Fitting a minibinder to a DUF3848 protein

The site on the DUF3848 domain-containing protein from Eubacteriales posed a problem of mixed chemistry. Leucines, phenylalanines and a proline lay among charged helical residues, so a binder had to cover greasy surface without stranding charges away from water.

Target sequence: MNLEELRRLFCAKITLEYESIHEEMLSKEKEEIYDNAFYIDAVISIYECLLEMSQEMEQEGLKCLILFPNLLTFLYFRWMKKEDSYAEELEDCVKEEIIKMKSAGENVKGR

Starting 90-residue minibinder: MSLYEEAIEKIIEILKENFGEDLEIEVDEEENTAYIYKNGEQKATVKKLEAEDGSGIIVVVLFMEDSQNEELFYRLWKAVLENKEKQEAQ

Predicted complex (target, then binder):
Amino acid sequence: MNLEELRRLFCAKITLEYESIHEEMLSKEKEEIYDNAFYIDAVISIYECLLEMSQEMEQEGLKCLILFPNLLTFLYFRWMKKEDSYAEELEDCVKEEIIKMKSAGENVKGR
Amino acid sequence: MSLYEEAIEKIIEILKENFGEDLEIEVDEEENTAYIYKNGEQKATVKKLEAEDGSGIIVVVLFMEDSQNEELFYRLWKAVLENKEKQEAQ
Repeated sequence: MNLEELRRLFCAKITLEYESIHEEMLSKEKEEIYDNAFYIDAVISIYECLLEMSQEMEQEGLKCLILFPNLLTFLYFRWMKKEDSYAEELEDCVKEEIIKMKSAGENVKGR
Repeated sequence: MSLYEEAIEKIIEILKENFGEDLEIEVDEEENTAYIYKNGEQKATVKKLEAEDGSGIIVVVLFMEDSQNEELFYRLWKAVLENKEKQEAQ
């Protein structure tokens, strides 16, 4: 299998995984889907990341990953085991915007 | 028994060890796909994707309830890798 075909099949594989997860989520009740919002968002992000990375991956990388079952879900699980820097980034953003809002509110009062 | 059929049989064996022997398997030959159920709930999909040169890959997709089961992922991966090595040795 040449590199171009291997890349095409890798993308087909992760697309099949994504579509399967998508259909599984849509089959659930509304409250259960809502409870999985973080998983859904992460899987979409991982899928898009892998699609982009596949354009630059070498044959060995593609051969390694193409046969791995549930690559999207596995990578999500591995990410969840790491320290959650996403929560820290969100908190920092919230704190920064609150500071800006307080400053803007004081200027309005002083006018 | 083809190498493809041998791989599917091994994958089903692994799934039965993990989910129990009472799995229901629905085969769609037109799509080269097997759907695996337990008590009416889909647990896995196994599909063959073919390249233009006639070679193929086996894709296994587990459903979310087993998303934290790394041992299952590695067992399935080993089975598919071993089958691919047998295909390439021929």

The binder's third and fourth strands lay against the target helix bearing Lys13 and Leu16, while its third helix crossed the target's Leu67, Phe68, Pro69 and Phe74. All structures and outcomes here reflect a computer model's view of the interface, and none was measured in a laboratory. Each variant made swaps in the current lead, the best binder so far, which was initially the starting design.

V59R+Y74A changed the binder's Val59, a fourth-strand residue resting on target Lys13 and Leu16, and Tyr74, a third-helix residue against target Phe68 and Phe74. The pair was predicted to be very harmful. No reliable binding arrangement emerged. Placing arginine near a lysine and removing an aromatic ring were both plausible causes.

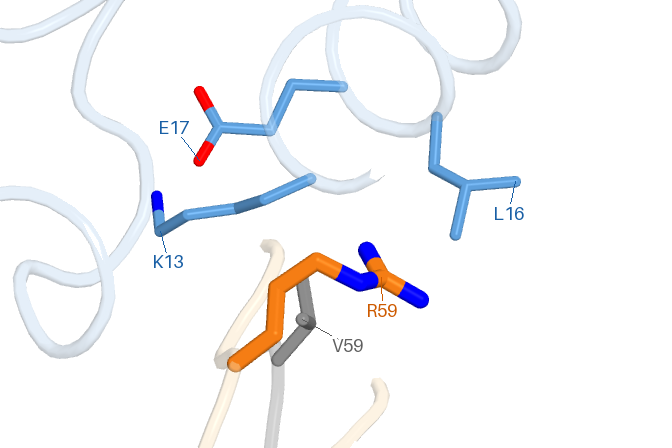
V59R is shown with target Lys13, Leu16 and Glu17, with the old side chain gray, the new one orange and target residues blue. The close-ups each come from a single predicted structure, whose polar contacts are dashed; the discussion ignores those that don't recur across predictions.

K84L replaced a third-helix lysine that leaned on target Leu67. It was predicted to be harmless, with no real gain. Leucine met the same residue, suggesting that lysine's hydrocarbon stem had already done that job.

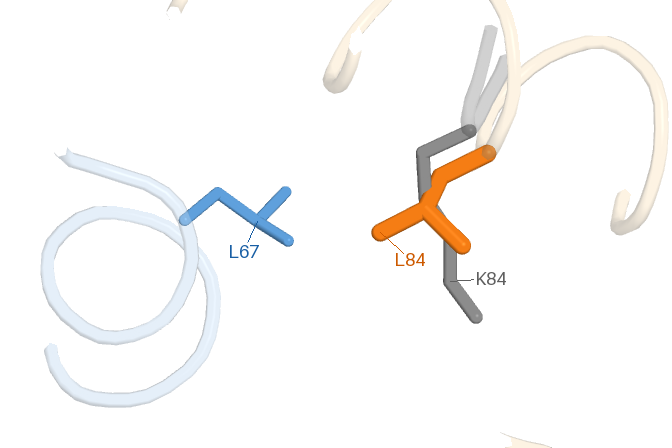
K84L is shown beside target Leu67.

One helical turn earlier, V80W enlarged a valine that also touched target Leu67. The prediction was essentially unchanged. Tryptophan kept the contact while binder Lys84 lost it, so the extra bulk may simply have displaced a neighbor.

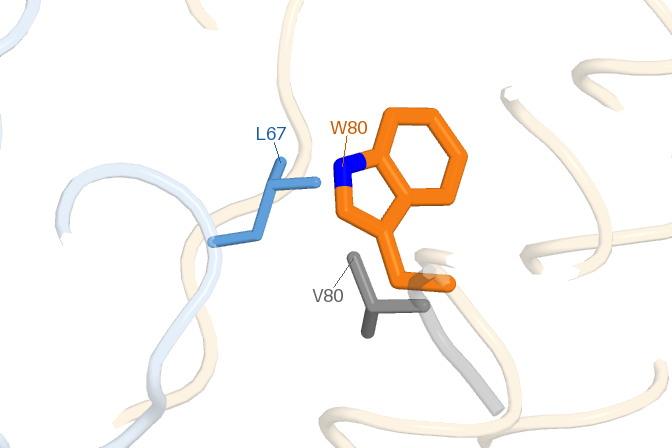
V80W appears next to target Leu67.

S67L+E70Q altered second-helix Ser67, which grazed target Thr73 and Phe77, and third-helix Glu70, which lay against target Phe74 and formed salt bridges with Arg78 and Lys81. Together the swaps were predicted to be harmless. The new leucine reached target Thr73, but the glutamine held no lasting contact. A gain may have offset a loss.

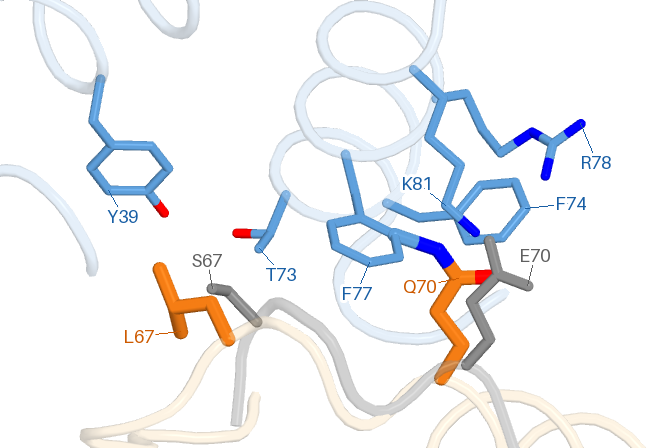
S67L+E70Q is drawn with target Tyr39, Thr73, Phe74, Phe77, Arg78 and Lys81.

In the second helix, M64K replaced a methionine whose backbone hydrogen-bonded to target Glu24. The model treated this as neutral. Lysine kept that bond, added one to target Asn36 and lay against Tyr39 and Phe77. The cost of partly burying a charge perhaps canceled these gains.

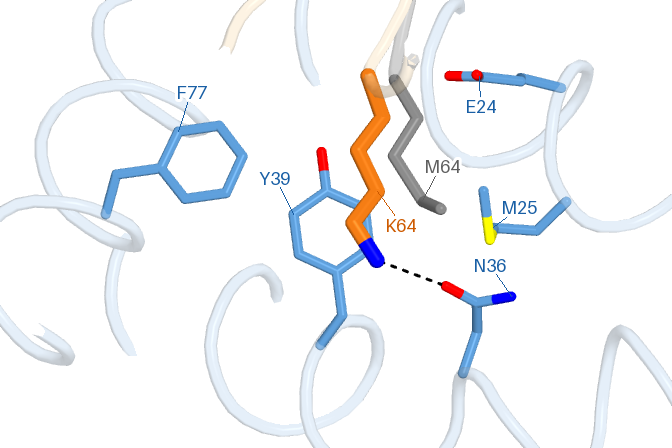
M64K sits among target Glu24, Met25, Asn36, Tyr39 and Phe77.

L49R+E70V changed third-strand Leu49, which covered target Ala12 and Lys13, along with the binder's salt-bridging Glu70. This variant was predicted to be harmful. It could not be placed confidently on the target, so repulsion from target Lys13 and the missing salt bridges remained only possible explanations.

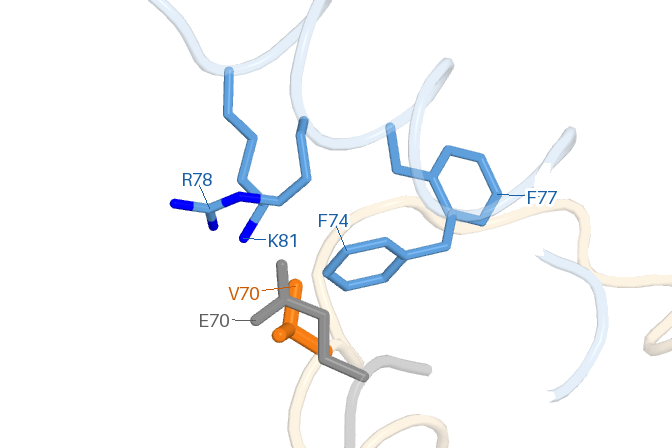
E70V is shown with target Phe74, Phe77, Arg78 and Lys81.

On the fourth strand, I58Q+V60N replaced Ile58, which skimmed target Leu67, and Val60, which touched target Pro69 and shared a backbone hydrogen bond with Asn70. The predicted effect was harmful. Again no dependable complex formed, possibly because polar residues supported the strand less well than the branched, nonpolar originals.

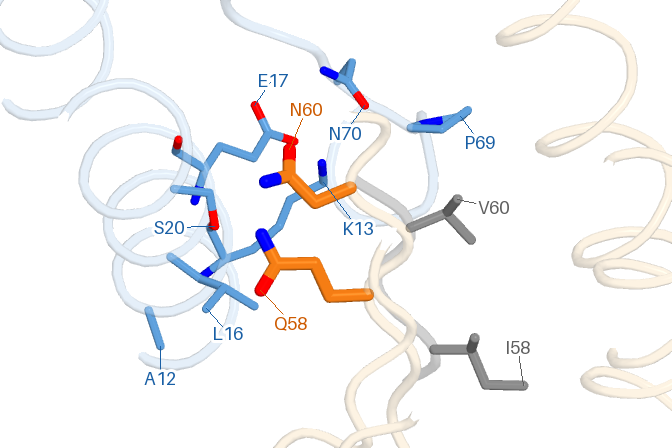
I58Q+V60N is overlaid on the earlier design's pose, with target Ala12, Lys13, Leu16, Glu17, Ser20, Pro69 and Asn70.

S55Y replaced a fourth-strand serine that scarcely reached target Met1. The swap came out as harmless in the prediction. Tyrosine settled against target Met1 and Leu9, but covering a possibly mobile chain end may have been worth little.

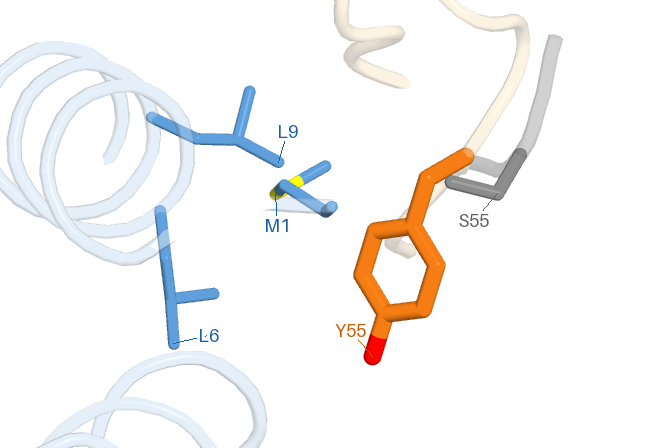
S55Y appears with target Met1, Leu6 and Leu9.

Farther along that strand, V61L lengthened a valine touching target Glu17. It made no appreciable predicted difference. Leucine retained the contact, while target Leu16 passed from binder Val59 to Leu49, apparently an even trade.

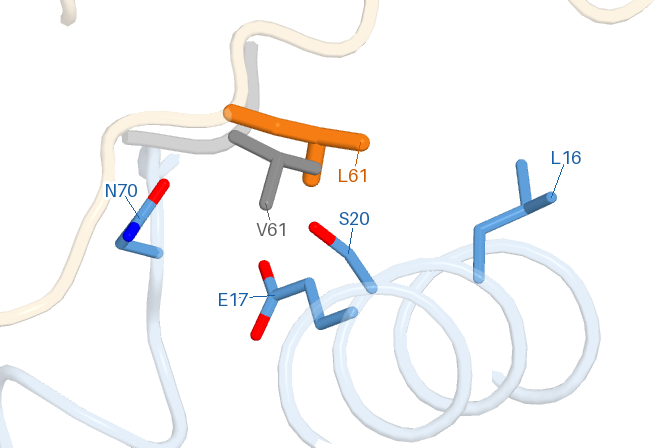
V61L is drawn beside target Leu16, Glu17, Ser20 and Asn70.

F73I changed a third-helix phenylalanine lying against target Phe68, Asn70 and Phe74. It was predicted to be very helpful, and the variant became the current lead. Isoleucine contacted target Phe68, Pro69 and Asn70. Nearby, binder Met64 reached target Phe77, and binder Ser67 met target Asn70 and Thr73. The smaller side chain probably let the second helix settle closer.

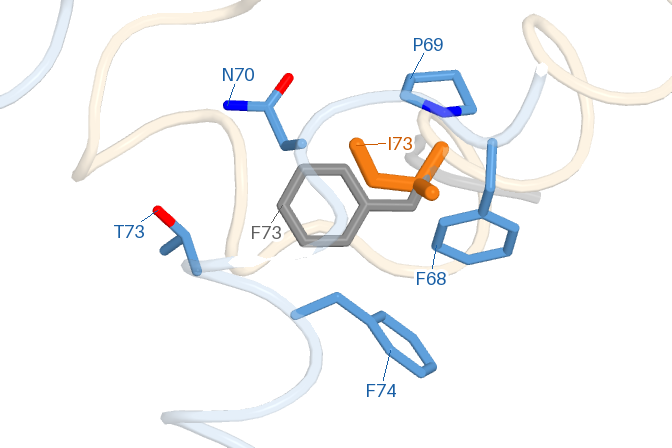
F73I is shown with target Phe68, Pro69, Asn70, Thr73 and Phe74.

W77I replaced the third-helix tryptophan spanning target Cys64, Leu67, Phe68 and Pro69. The model judged it very harmful. Isoleucine no longer reached target Cys64, and binder Ile57, Glu70 and Ile73 also lost packing. Despite new hydrogen bonds elsewhere, the broad ring seemed necessary to seat this helix.

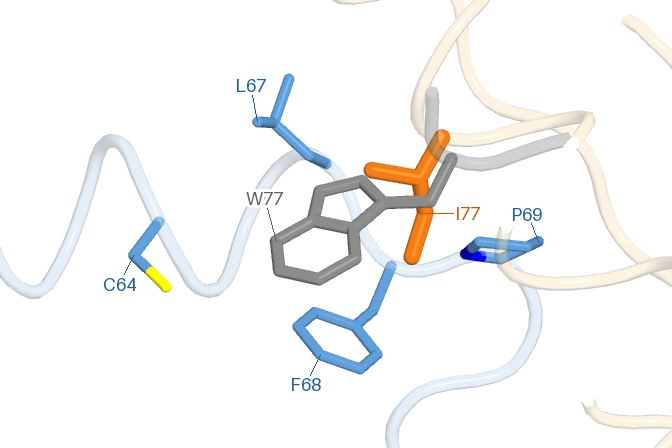
W77I faces target Cys64, Leu67, Phe68 and Pro69.

A51Q+M64H altered third-strand Ala51, next to target Met1, and Met64, which now lay on target Tyr39 and Phe77 while bonding to Glu24. The combination was predicted to be harmful. Glutamine gained hydrogen bonds to target Glu5 and Arg8, and histidine bonded to target Tyr39 but left Phe77. The new polar bonds may not have repaid the lost packing, though neither swap was tested alone.

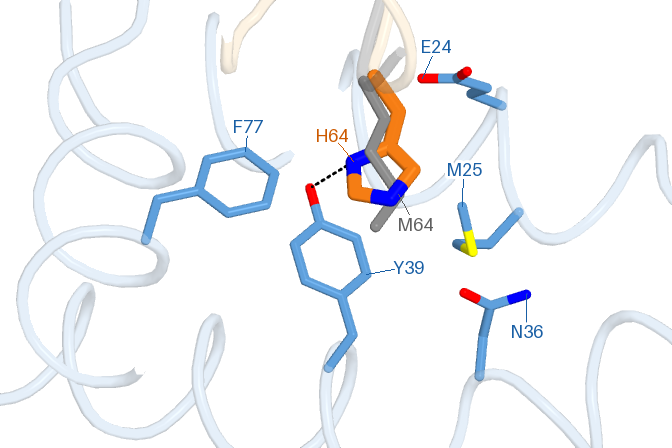
M64H appears among target Glu24, Met25, Asn36, Tyr39 and Phe77.

E50K+E52K reversed the charges of third-strand Glu50, which brushed target Arg8 and Leu9, and loop residue Glu52, which touched the like-charged target Glu5. Prediction marked this as harmful. Binder Lys52 kept the backbone bond and packing without the repulsion, and Lys50 stayed marginal. The contacts did not explain the decline.

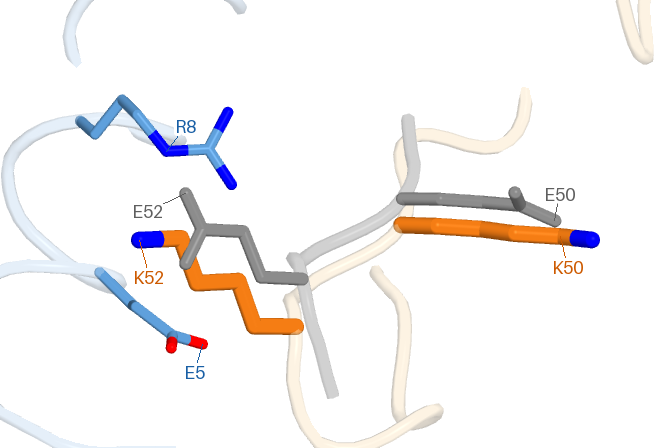
E50K+E52K is shown with target Glu5 and Arg8.

L62S+E70S shortened fourth-strand Leu62, whose backbone bonded to target Asn70, and Glu70, the partner of target Phe74, Arg78 and Lys81. The computed effect was very harmful. Binder Ser62 added a bond to target Asn70, but binder Ser70 lacked the salt bridges and hardly reached target Phe74. Since an earlier variant had tolerated losing those bridges, removing the leucine may also have mattered.

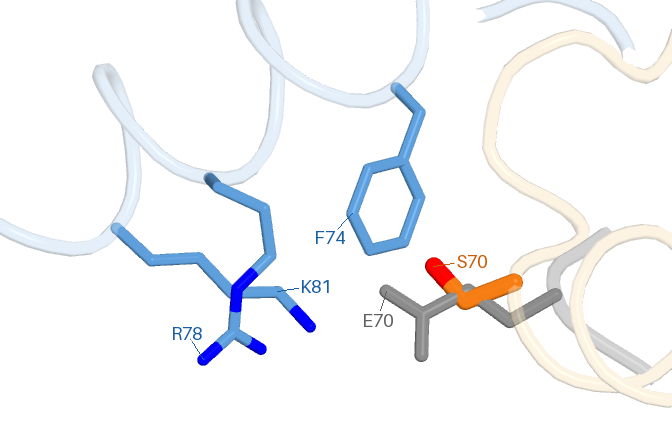
E70S is drawn with target Phe74, Arg78 and Lys81.

S67V replaced the second-helix serine now resting on target Asn70 and Thr73. Predicted to be helpful, it joined F73I in the current lead. Valine kept those contacts and added target Phe74 and Phe77, whose rings likely suited its methyl groups better than a hydroxyl.

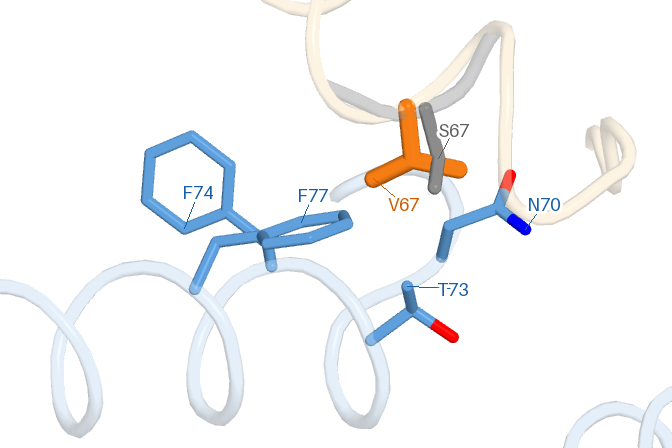
S67V sits beside target Asn70, Thr73, Phe74 and Phe77.

S55I+V67S changed the serine at the fringe of target Met1 and removed the valine contacting those rings. This was predicted to be harmful. Isoleucine remained peripheral, and the restored serine lost target Phe74 and Phe77. Given the preceding variant, the reversal was the likelier cause.

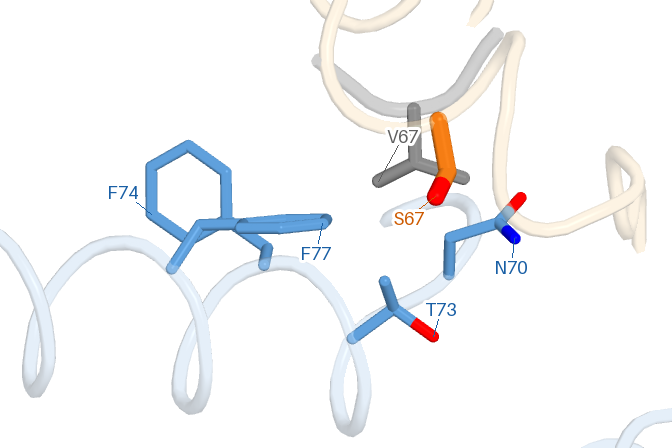
V67S is shown with target Asn70, Thr73, Phe74 and Phe77.

A51G removed the third-strand methyl group touching target Met1. The model found it harmless, and the current lead stayed. Glycine only grazed target Glu5, Arg8 and Leu9, suggesting that the methyl had contributed little.

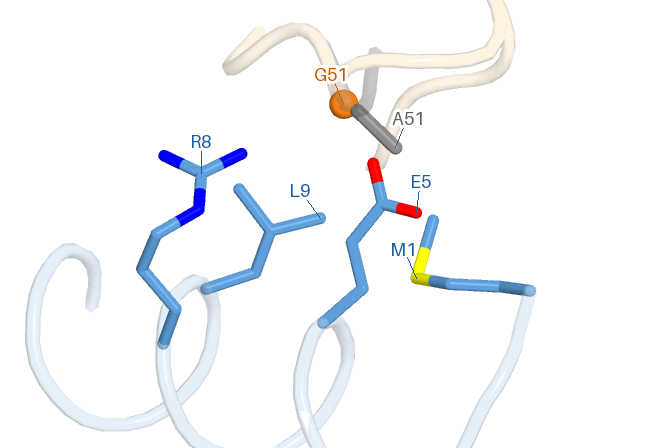
A51G appears with target Met1, Glu5, Arg8 and Leu9.

F63R+V80L changed loop residue Phe63, against target Glu24, and third-helix Val80, against target Leu67. The pair was predicted to be helpful and entered the current lead. Arginine only brushed target Glu24, and leucine kept the Leu67 contact. Binder Leu76 regained target Pro69, and binder Glu88 formed a salt bridge with target Lys63. Better helix seating or attraction toward Glu24 could have contributed, but neither swap could be credited alone.

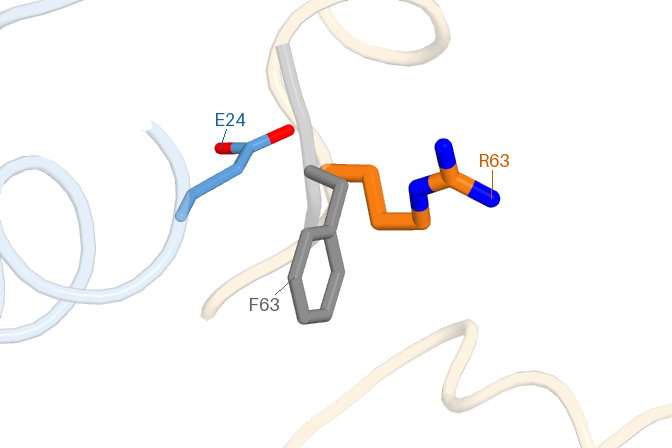
F63R is shown beside target Glu24.

The best design overall thus carried F63R+S67V+F73I+V80L. It was predicted to be far better than the start, with a confidently modelled interface.

Final sequence: MSLYEEAIEKIIEILKENFGEDLEIEVDEEENTAYIYKNGEQKATVKKLEAEDGSGIIVVVLRMEDVQNEELIYRLWKALLENKEKQEAQ

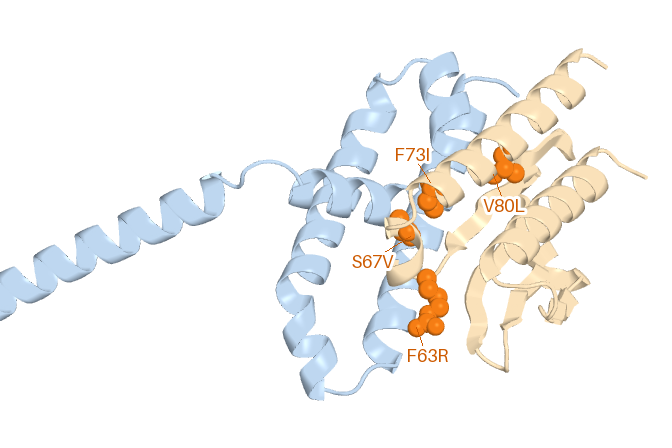
The final complex has the target in pale blue, the binder in pale orange and side chains that differ from the start as orange spheres.

The predictions favored closely fitted nonpolar side chains over the target surface from Leu67 to Phe77. On the binder, that meant a compact valine at 67, isoleucine rather than phenylalanine at 73, and a broad tryptophan at 77. Leucine at 80 was favored together with arginine at 63. Evidence from paired swaps, which is less certain, supported keeping binder Leu49, Ile58, Val59, Val60 and Leu62 nonpolar, Tyr74 aromatic, and Glu70 acidic opposite target Arg78 and Lys81.

Binder positions 51, 55, 61, 64 and 84 each tolerated a single swap without benefit, so added contacts alone were a poor guide. The predictions argued against shrinking binder Trp77, against turning Glu50 and Glu52 together into lysines, and against combinations that put charged or polar side chains in place of the strands' nonpolar ones.